The starting design is a minibinder of 89 residues built from three helices, and it sits on the target with its first two helices while the third faces away. The target is a ferredoxin from Methanomicrobiales, possibly one domain of a longer protein; ferredoxins are small iron–sulfur proteins that carry electrons. Structures and effects alike are computed, read from how a structure prediction model rates the interface, and no experiment confirms them.

Target sequence: MIHVRIQREDCTSCSTCWETCPEVFEQNEDDRFSQITERFRAKGILTDGEIPDELKNCVEDAVESCPVSIITIVDA
Starting design: SRRMRRIYLHAIRGMVEGLSEQVEALKNGELSPDQVEDLRLHRRNVAKFREETAAIIRRFAQQSPEFKRAVEELDAIIEEAKAALEAHQ

Predicted starting complex, target first:
């Protein structure tokens, strides 16, 4: 399991993260910023995900591709 | 690098598309007060990105006419969003 965090208030809504890793990232319907998908939210928190290792590579790709670097992997 | 230019190009196009959709909705009176504030924040974040990456964007625009056109569109939508938000107040 890896822990992922998004600083949502700085998102540019460029779509890259949810195109790269759609199982983990999605666009919020209301504010249109990136959030963790419901399946992987830690305690229902939009900004925090607990992700199985099988998805680590696509999460890493999203981290690298975010133009404002708001997605981080945090060791638990 | 060529990979970073592609990442930035894709991201810039996404920013333009997203802001354009919100600005059109604002002009049509389709945004709630909360959604207007979401657009204000979104534009601020994109403008900040544009300012902070000016040097690398300039370099990529010199290397690629396609990238230059995308940046021109980004600059235009940032200004259009600002004007639309000001007119809405």
């Amino acid at each position: 399991m890896i822990h992922v965090r998004i600083q949502r208030e700085d998102c540019t809504s460029c779509s890259t993260c949810w195109e790269t890793c759609p199982e983990v990232f999605e666009q919020n319907e209301d504010d249109r910023f990136s959030q963790i998908t419901e399946r992987f939210r830690a305690k229902g928190i939009l900004t925090d995900g607990e992700i199985p290792d099988e998805l680590k590579n696509c999460v890493e790709d999203a981290v690298e591709s975010c133009p404002v670097s708001i997605i981080t992997i945090v060791d638990a | 690098s060529r990979r970073m230019r592609r990442i930035y190009l894709h991201a810039i196009r996404g920013m333009v598309e997203g802001l354009s959709e919100q600005v059109e909705a604002l002009k049509n009176g389709e945004l709630s007060p909360d959604q207007v504030e979401d657009l204000r924040l979104h534009r601020r974040n994109v403008a900040k990105f544009r300012e902070e990456t000016a040097a690398i964007i300039r370099r990529f625009a010199q290397q690629s006419p396609e990238f230059k056109r995308a940046v021109e569109e980004l600059d235009a939508i940032i200004e259009e969003a600002k004007a639309a938000l000001e007119a809405h107040q």

The two binder helices cover a cysteine-containing loop of the target (E9 to S15), the neighbouring strand residues R32 and F33, the loop residue D31, and a patch formed by S65, P67 and V68. On binder helix 1, R3 forms a salt bridge with target E64 and E21 another with target R32. Between them, I7 lies on S65, H10 hydrogen-bonds to E19 and rests on T16, A11 and M15 cover C14 and P67, with M15 also reaching T12, and Q22 lies along R32. On binder helix 2, D38 sits against target D31 and L41 against F33. H42 hydrogen-bonds to the backbone of T12, and N45 does the same to the backbone of E9 and C11. V46 touches T12, and F49 covers P67 and V68. This design is the first lead.

The first candidate carries F49->Y on helix 2, where the phenylalanine lies against target P67 and V68. The mutation is predicted to be deleterious. Y49 keeps both contacts, so the contact pattern doesn't explain the loss; possibly the added hydroxyl is less at home beside a proline and a valine. The lead is unchanged.

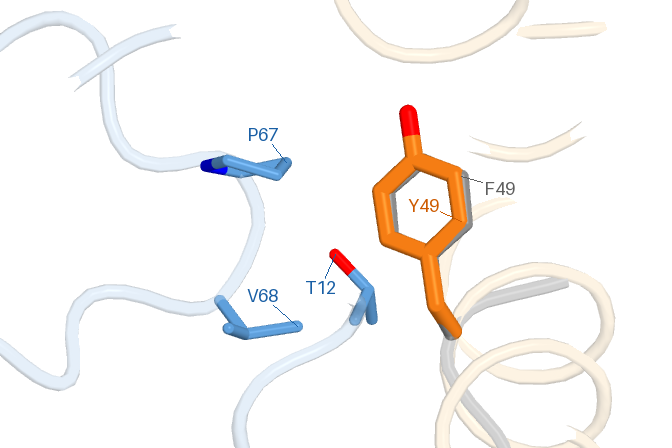
Close-up of F49->Y with target residues T12, P67 and V68; the old side chain is gray, the new one orange and the target's residues blue. Only one of the repeated predictions is pictured each time, with dashes for its possible hydrogen bonds; the text follows the consensus of the predictions, so the two can differ.

The next candidate combines R3->F with D38->E. In the lead, R3 holds target E64 through a salt bridge, while D38 lies against target D31, an acid beside an acid. Together the mutations are predicted to diminish binding strongly. F3 finds no lasting partner on the target, E38 stays beside D31, and H42 loses its contact with F33. Losing the charge pair at E64 is a plausible cause, but the two changes can't be separated. The lead stands.

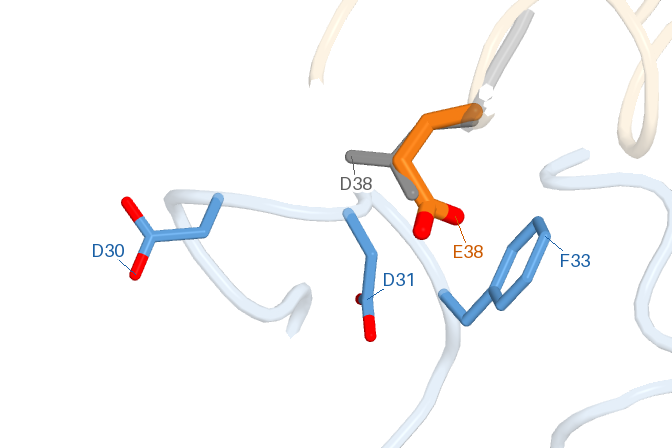
Close-up of D38->E, with target residues D30, D31 and F33.

A11->T and L41->F are tried together. A11 is a small residue of helix 1 set against target C14 and P67, and L41 on helix 2 covers the ring of F33. The modelled interaction gets much weaker, and neither new side chain is placed reliably, so no new contacts can be described. Both replacements are bulkier than the originals, which may not fit the space available, though the pair leaves open which one matters. Neither is kept.

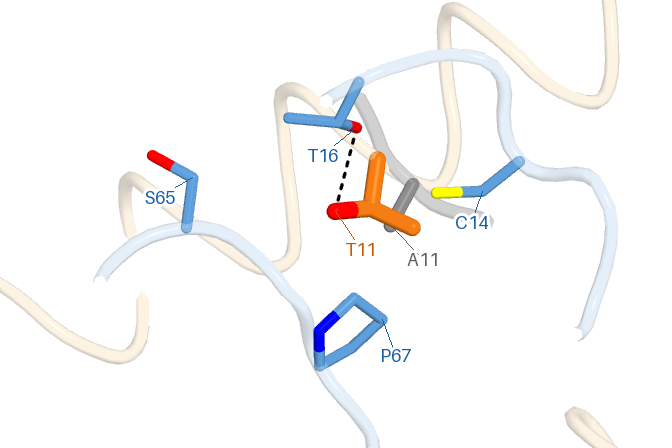
Close-up of A11->T, with target residues C14, T16, S65 and P67.

G14->M follows, on helix 1. The glycine has no side chain to offer and only grazes target S13 and C14. This mutation is predicted to be neutral. M14 now covers C14 and S15, and H10 gains a contact with E19, but A11 and M15 both let go of P67. Gains and losses may simply offset each other. The lead keeps its glycine.

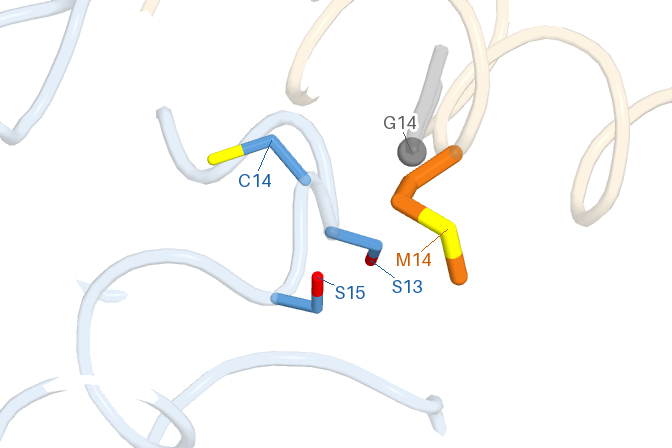
Close-up of G14->M, with target residues S13, C14 and S15.

The following candidate pairs D38->S with K48->R, both on helix 2. D38 lies against target D31, whereas K48 has no steady contact with the target. The pair is predicted to be beneficial, and both mutations enter the lead. S38 still sits against D31, R48 remains without a steady partner, and L41 adds a contact with E9. A likely reason is that serine removes a negative charge from beside the acidic D31, although this candidate alone can't assign the credit.

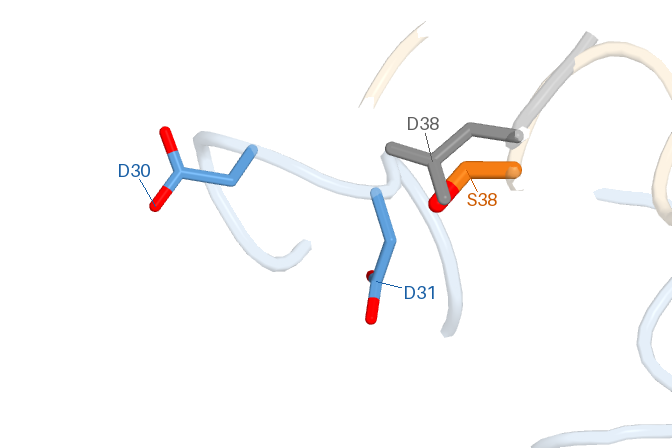
Close-up of D38->S, with target residues D30 and D31.

On this new lead, L39->R changes a helix 2 residue that has no steady contact with the target. The candidate is predicted to bind more weakly. R39 does form a hydrogen bond to the backbone of target D30, but it also comes close to R32, and Q22 loses its contact with that same arginine. Two positive charges near each other probably cost more than the new hydrogen bond returns. L39 stays.

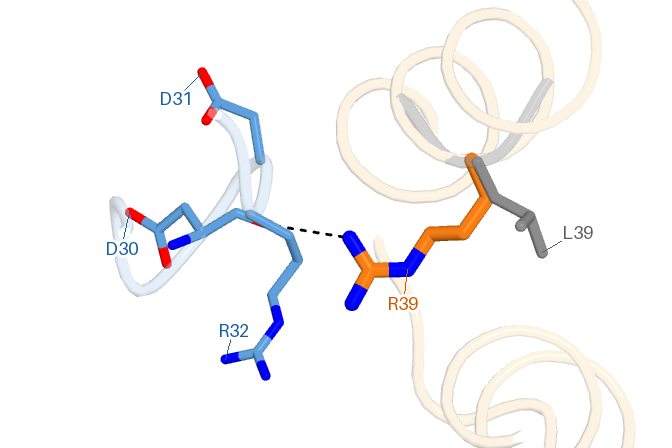
Close-up of L39->R, with target residues D30, D31 and R32.

A83->R lies on helix 3, away from the interface, where the alanine touches nothing on the target. It is predicted to be neutral. The arginine has no steady target contact either, which fits the absence of an effect. The lead is unchanged.

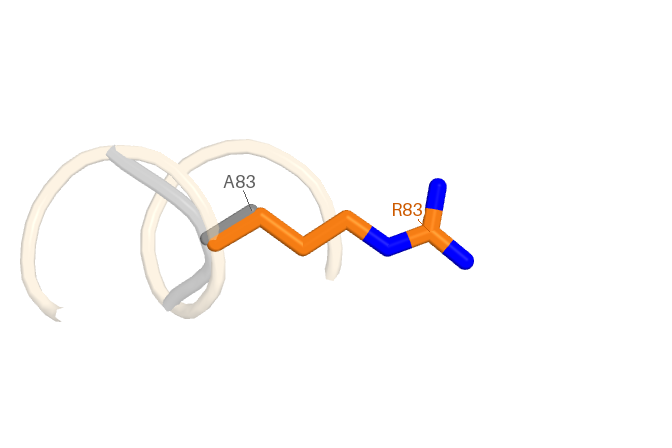
Close-up of A83->R, with no target residue close enough to be drawn.

Q22->N shortens a helix 1 side chain that lies along target R32, keeping the same amide group. The mutation is predicted to boost binding, and N22 joins S38 and R48 in the lead. N22 both touches R32 and hydrogen-bonds to it. Elsewhere, Q35 gains a hydrogen bond to the backbone of D30, and N45 gains a contact with T12. The shorter amide probably suits its distance from the arginine better.

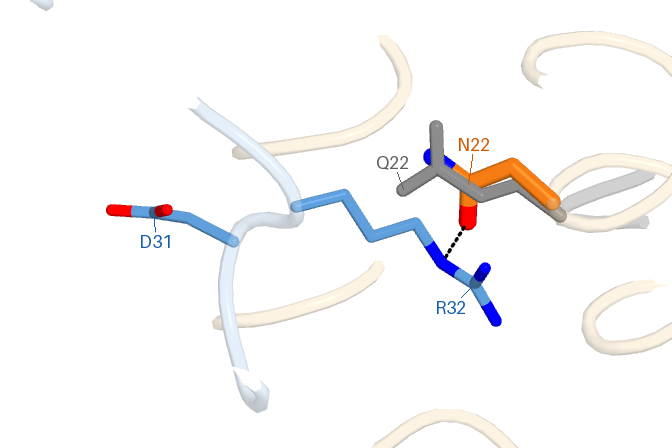
Close-up of Q22->N, with target residues D31 and R32.

A25->Q is also on helix 1, where the alanine makes only slight contact with target R32. This change is predicted to be neutral. Q25 forms a hydrogen bond to R32, yet the modelled interaction gets no stronger. Since N22 and E21 already engage that arginine, another polar partner may add little. Alanine is retained.

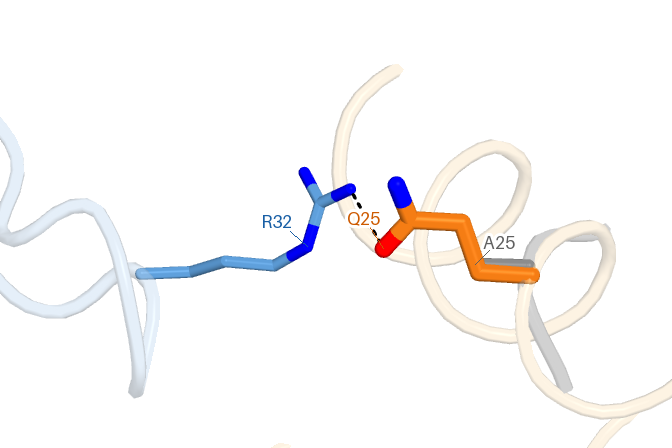
Close-up of A25->Q, with target residue R32.

V46->G and F49->I together trim the nonpolar face of helix 2. V46 touches target T12, and F49 covers P67 and V68. The candidate is predicted to bind far more weakly, and neither new residue has a dependable position in the model. Both mutations remove nonpolar bulk, and glycine also tends to loosen helices, so a loss is unsurprising, but the share of each is unknown. The lead keeps V46 and F49.

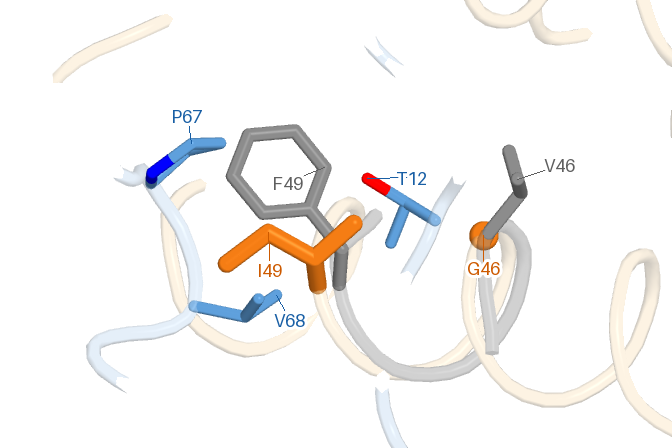
Close-up of V46->G and F49->I, with target residues T12, P67 and V68.

R44->K swaps one positive side chain for another on helix 2, where R44 forms a salt bridge with target D10. The effect is predicted to be neutral. K44 makes no steady contact with the target, so the salt bridge disappears without a visible penalty. Its contribution may be small, perhaps because it lies in reach of water. R44 remains in the lead.

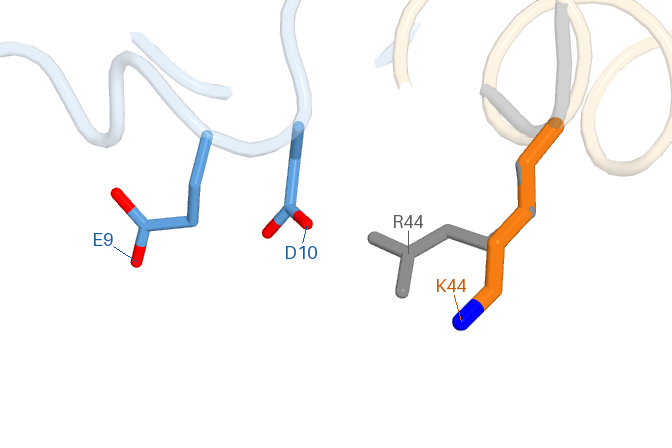
Close-up of R44->K, with target residues E9 and D10.

N45->Q lengthens a helix 2 side chain by one carbon. N45 hydrogen-bonds to the backbone of target E9 and C11 and touches D10, C11 and T12. The mutation is predicted to be deleterious. Q45 keeps the hydrogen bond to E9 and touches E9 and D10, but its contacts with C11 and T12 are gone, and so is the salt bridge between R44 and D10. Because R44->K loses that salt bridge at no apparent cost, the longer amide's poorer fit to the loop is the likelier reason. N45 stays.

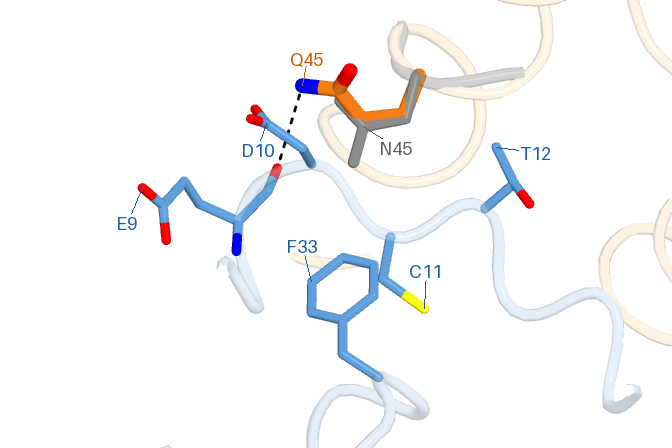
Close-up of N45->Q, with target residues E9, D10, C11, T12 and F33.

R48->K restores the starting residue at a position where the arginine only grazes target D10. This candidate is predicted to be neutral. K48 has no steady target contact, and little appears to be lost with the arginine. The result also bears on the earlier pair, suggesting that D38->S, rather than K48->R, carries most of that gain. R48 is kept.

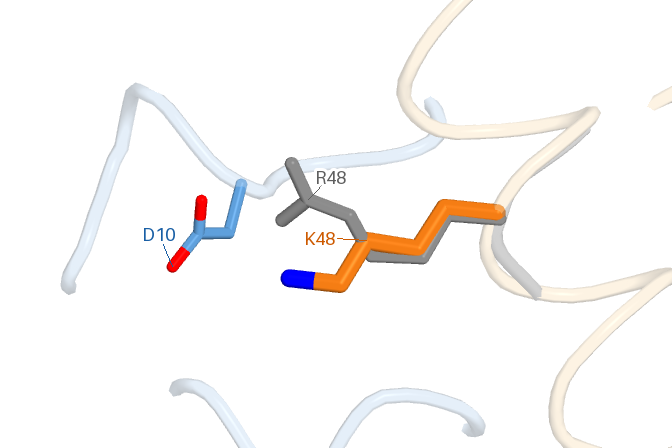
Close-up of R48->K, with target residue D10.

I7->V removes one carbon from a helix 1 residue that, in the current lead, has only slight contact with target S65. It is predicted to be neutral. V7 grazes S65 just as the isoleucine does, so a similar nonpolar side chain in the same place changes little. The lead is unchanged.

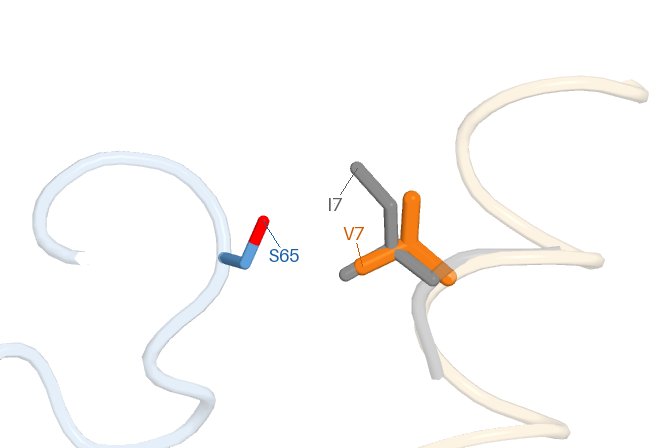
Close-up of I7->V, with target residue S65.

H42->R replaces a helix 2 histidine that hydrogen-bonds to the backbone of target T12 and lies against S13 and F33. The modelled interaction gets much weaker. R42 reaches S13, R32 and F33 and hydrogen-bonds to the backbone of D31, but the bond to T12 is lost. Also gone are N22's contact with R32, Q35's hydrogen bond to D30 and N45's contact with T12. The larger, positively charged side chain probably disturbs its neighbours and sits poorly beside R32. H42 stays.

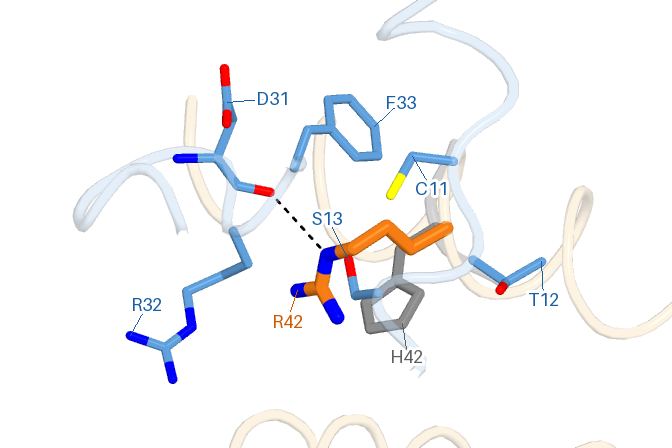
Close-up of H42->R, with target residues C11, T12, S13, D31, R32 and F33.

I7->M tests a longer, more flexible side chain at the position beside target S65, which the isoleucine only skims. The change is predicted to be neutral. M7 makes slight contact with E64 as well as S65, and this small extension seems too weak to matter. Isoleucine remains.

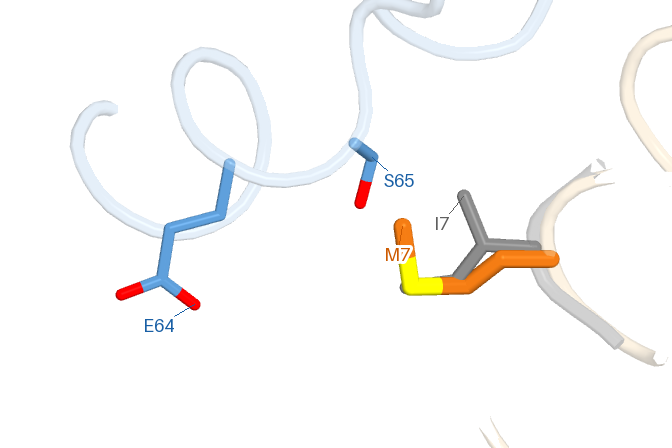
Close-up of I7->M, with target residues E64 and S65.

G14->A and H42->F are combined next. G14 lightly touches target S13, C14 and S15, while H42 makes its hydrogen bond to T12 and covers S13 and F33. The pair is predicted to be strongly deleterious. A14 lies on C14, F42 covers T12, S13 and F33, and H10 touches E19. Against this, A11 and M15 lose P67, and N22 loses its contact with R32. Phenylalanine cannot replace histidine's hydrogen bond, a probable contributor, though the pair doesn't isolate it. Neither mutation is adopted.

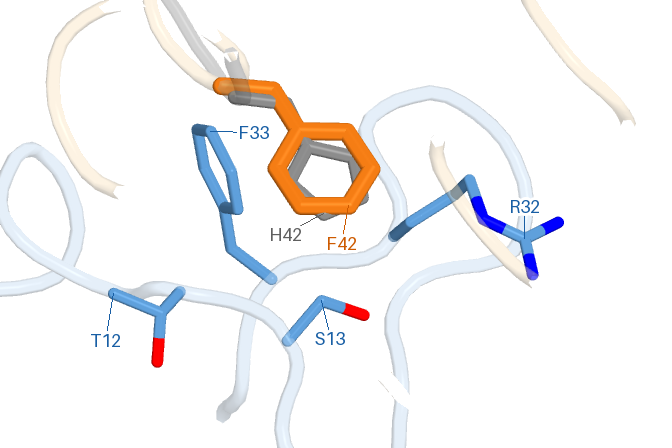
Close-up of H42->F, with target residues T12, S13, R32 and F33.

E52->N and R59->V both fall on helix 2, beyond the stretch that meets the target, and neither original residue has a steady target contact. Together they are predicted to be neutral. N52 and V59 make no steady contacts either, consistent with their distance from the interface. The lead is unchanged.

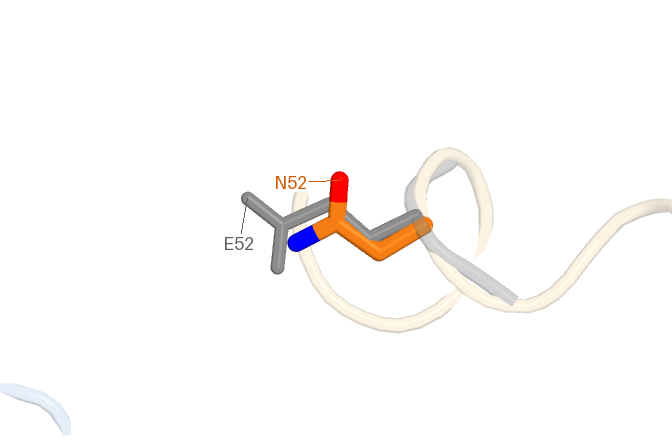
Close-up of E52->N, with no target residue close enough to be drawn.

H42->S and N45->W alter two helix 2 residues that both hydrogen-bond to the target's loop backbone, H42 at T12 and N45 at E9 and C11. The candidate is predicted to bind far more weakly, and the model places neither new side chain with confidence. Serine is much shorter than histidine and tryptophan much bulkier than asparagine, so either could spoil the fit; their effects are not separated. The lead holds.

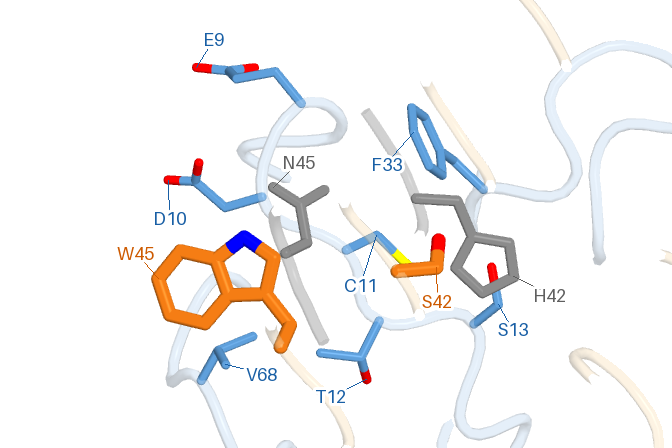
Close-up of N45->W and H42->S, with target residues E9, D10, C11, T12, S13, F33 and V68.

The best design overall is therefore the starting design with Q22->N, D38->S and K48->R, and it is predicted to bind far more tightly than the start.

Final design: SRRMRRIYLHAIRGMVEGLSENVEALKNGELSPDQVESLRLHRRNVARFREETAAIIRRFAQQSPEFKRAVEELDAIIEEAKAALEAHQ

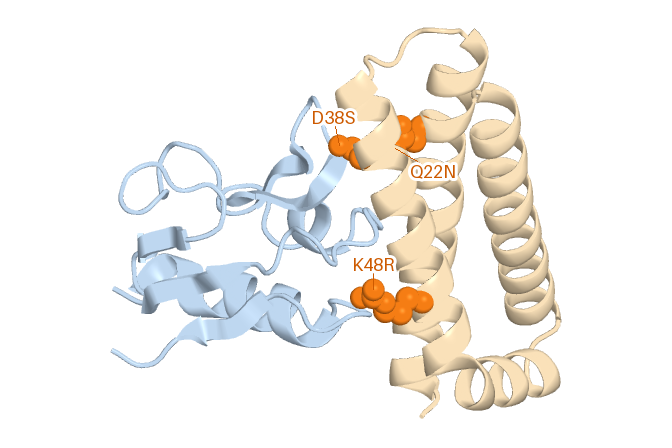
The whole final complex, with the target in pale blue, the binder in pale orange and the side chains that differ from the start as orange spheres.

For this target, the predictions favor a binder whose second helix reads the cysteine-containing loop with short, well-fitted polar side chains. Asparagine at position 45 suits the backbone of E9 and C11, and the longer glutamine is predicted to be worse. Histidine at 42 suits T12, S13 and F33: arginine alone is strongly unfavorable there, and phenylalanine and serine also fare badly, though only alongside other mutations. At 49, phenylalanine is favored over tyrosine against P67 and V68; isoleucine was tried only together with V46->G. Small A11 and nonpolar L41 and V46 belong to well-modelled contacts, but their replacements came only in losing pairs, so their individual weight remains open.

Charge deserves equal care. Next to target D31, a small neutral serine at 38 appears better than an acid. Target R32 is well served by E21 and by asparagine at 22, whereas an added arginine nearby, at 39 or 42, is predicted to hurt. R3 opposite E64 is a sensible charge pair, but its importance is not isolated.

Other positions look permissive to the changes tried: 7, 25, 44, 48 and 83, methionine at 14, and the pair at 52 and 59. The results for 25 and 44 add a caution, since a hydrogen bond gained or a salt bridge lost need not shift the predicted binding. What to avoid, on this evidence, is extra bulk or length where helix 2 meets the loop, positive charge beside R32, and negative charge beside D31.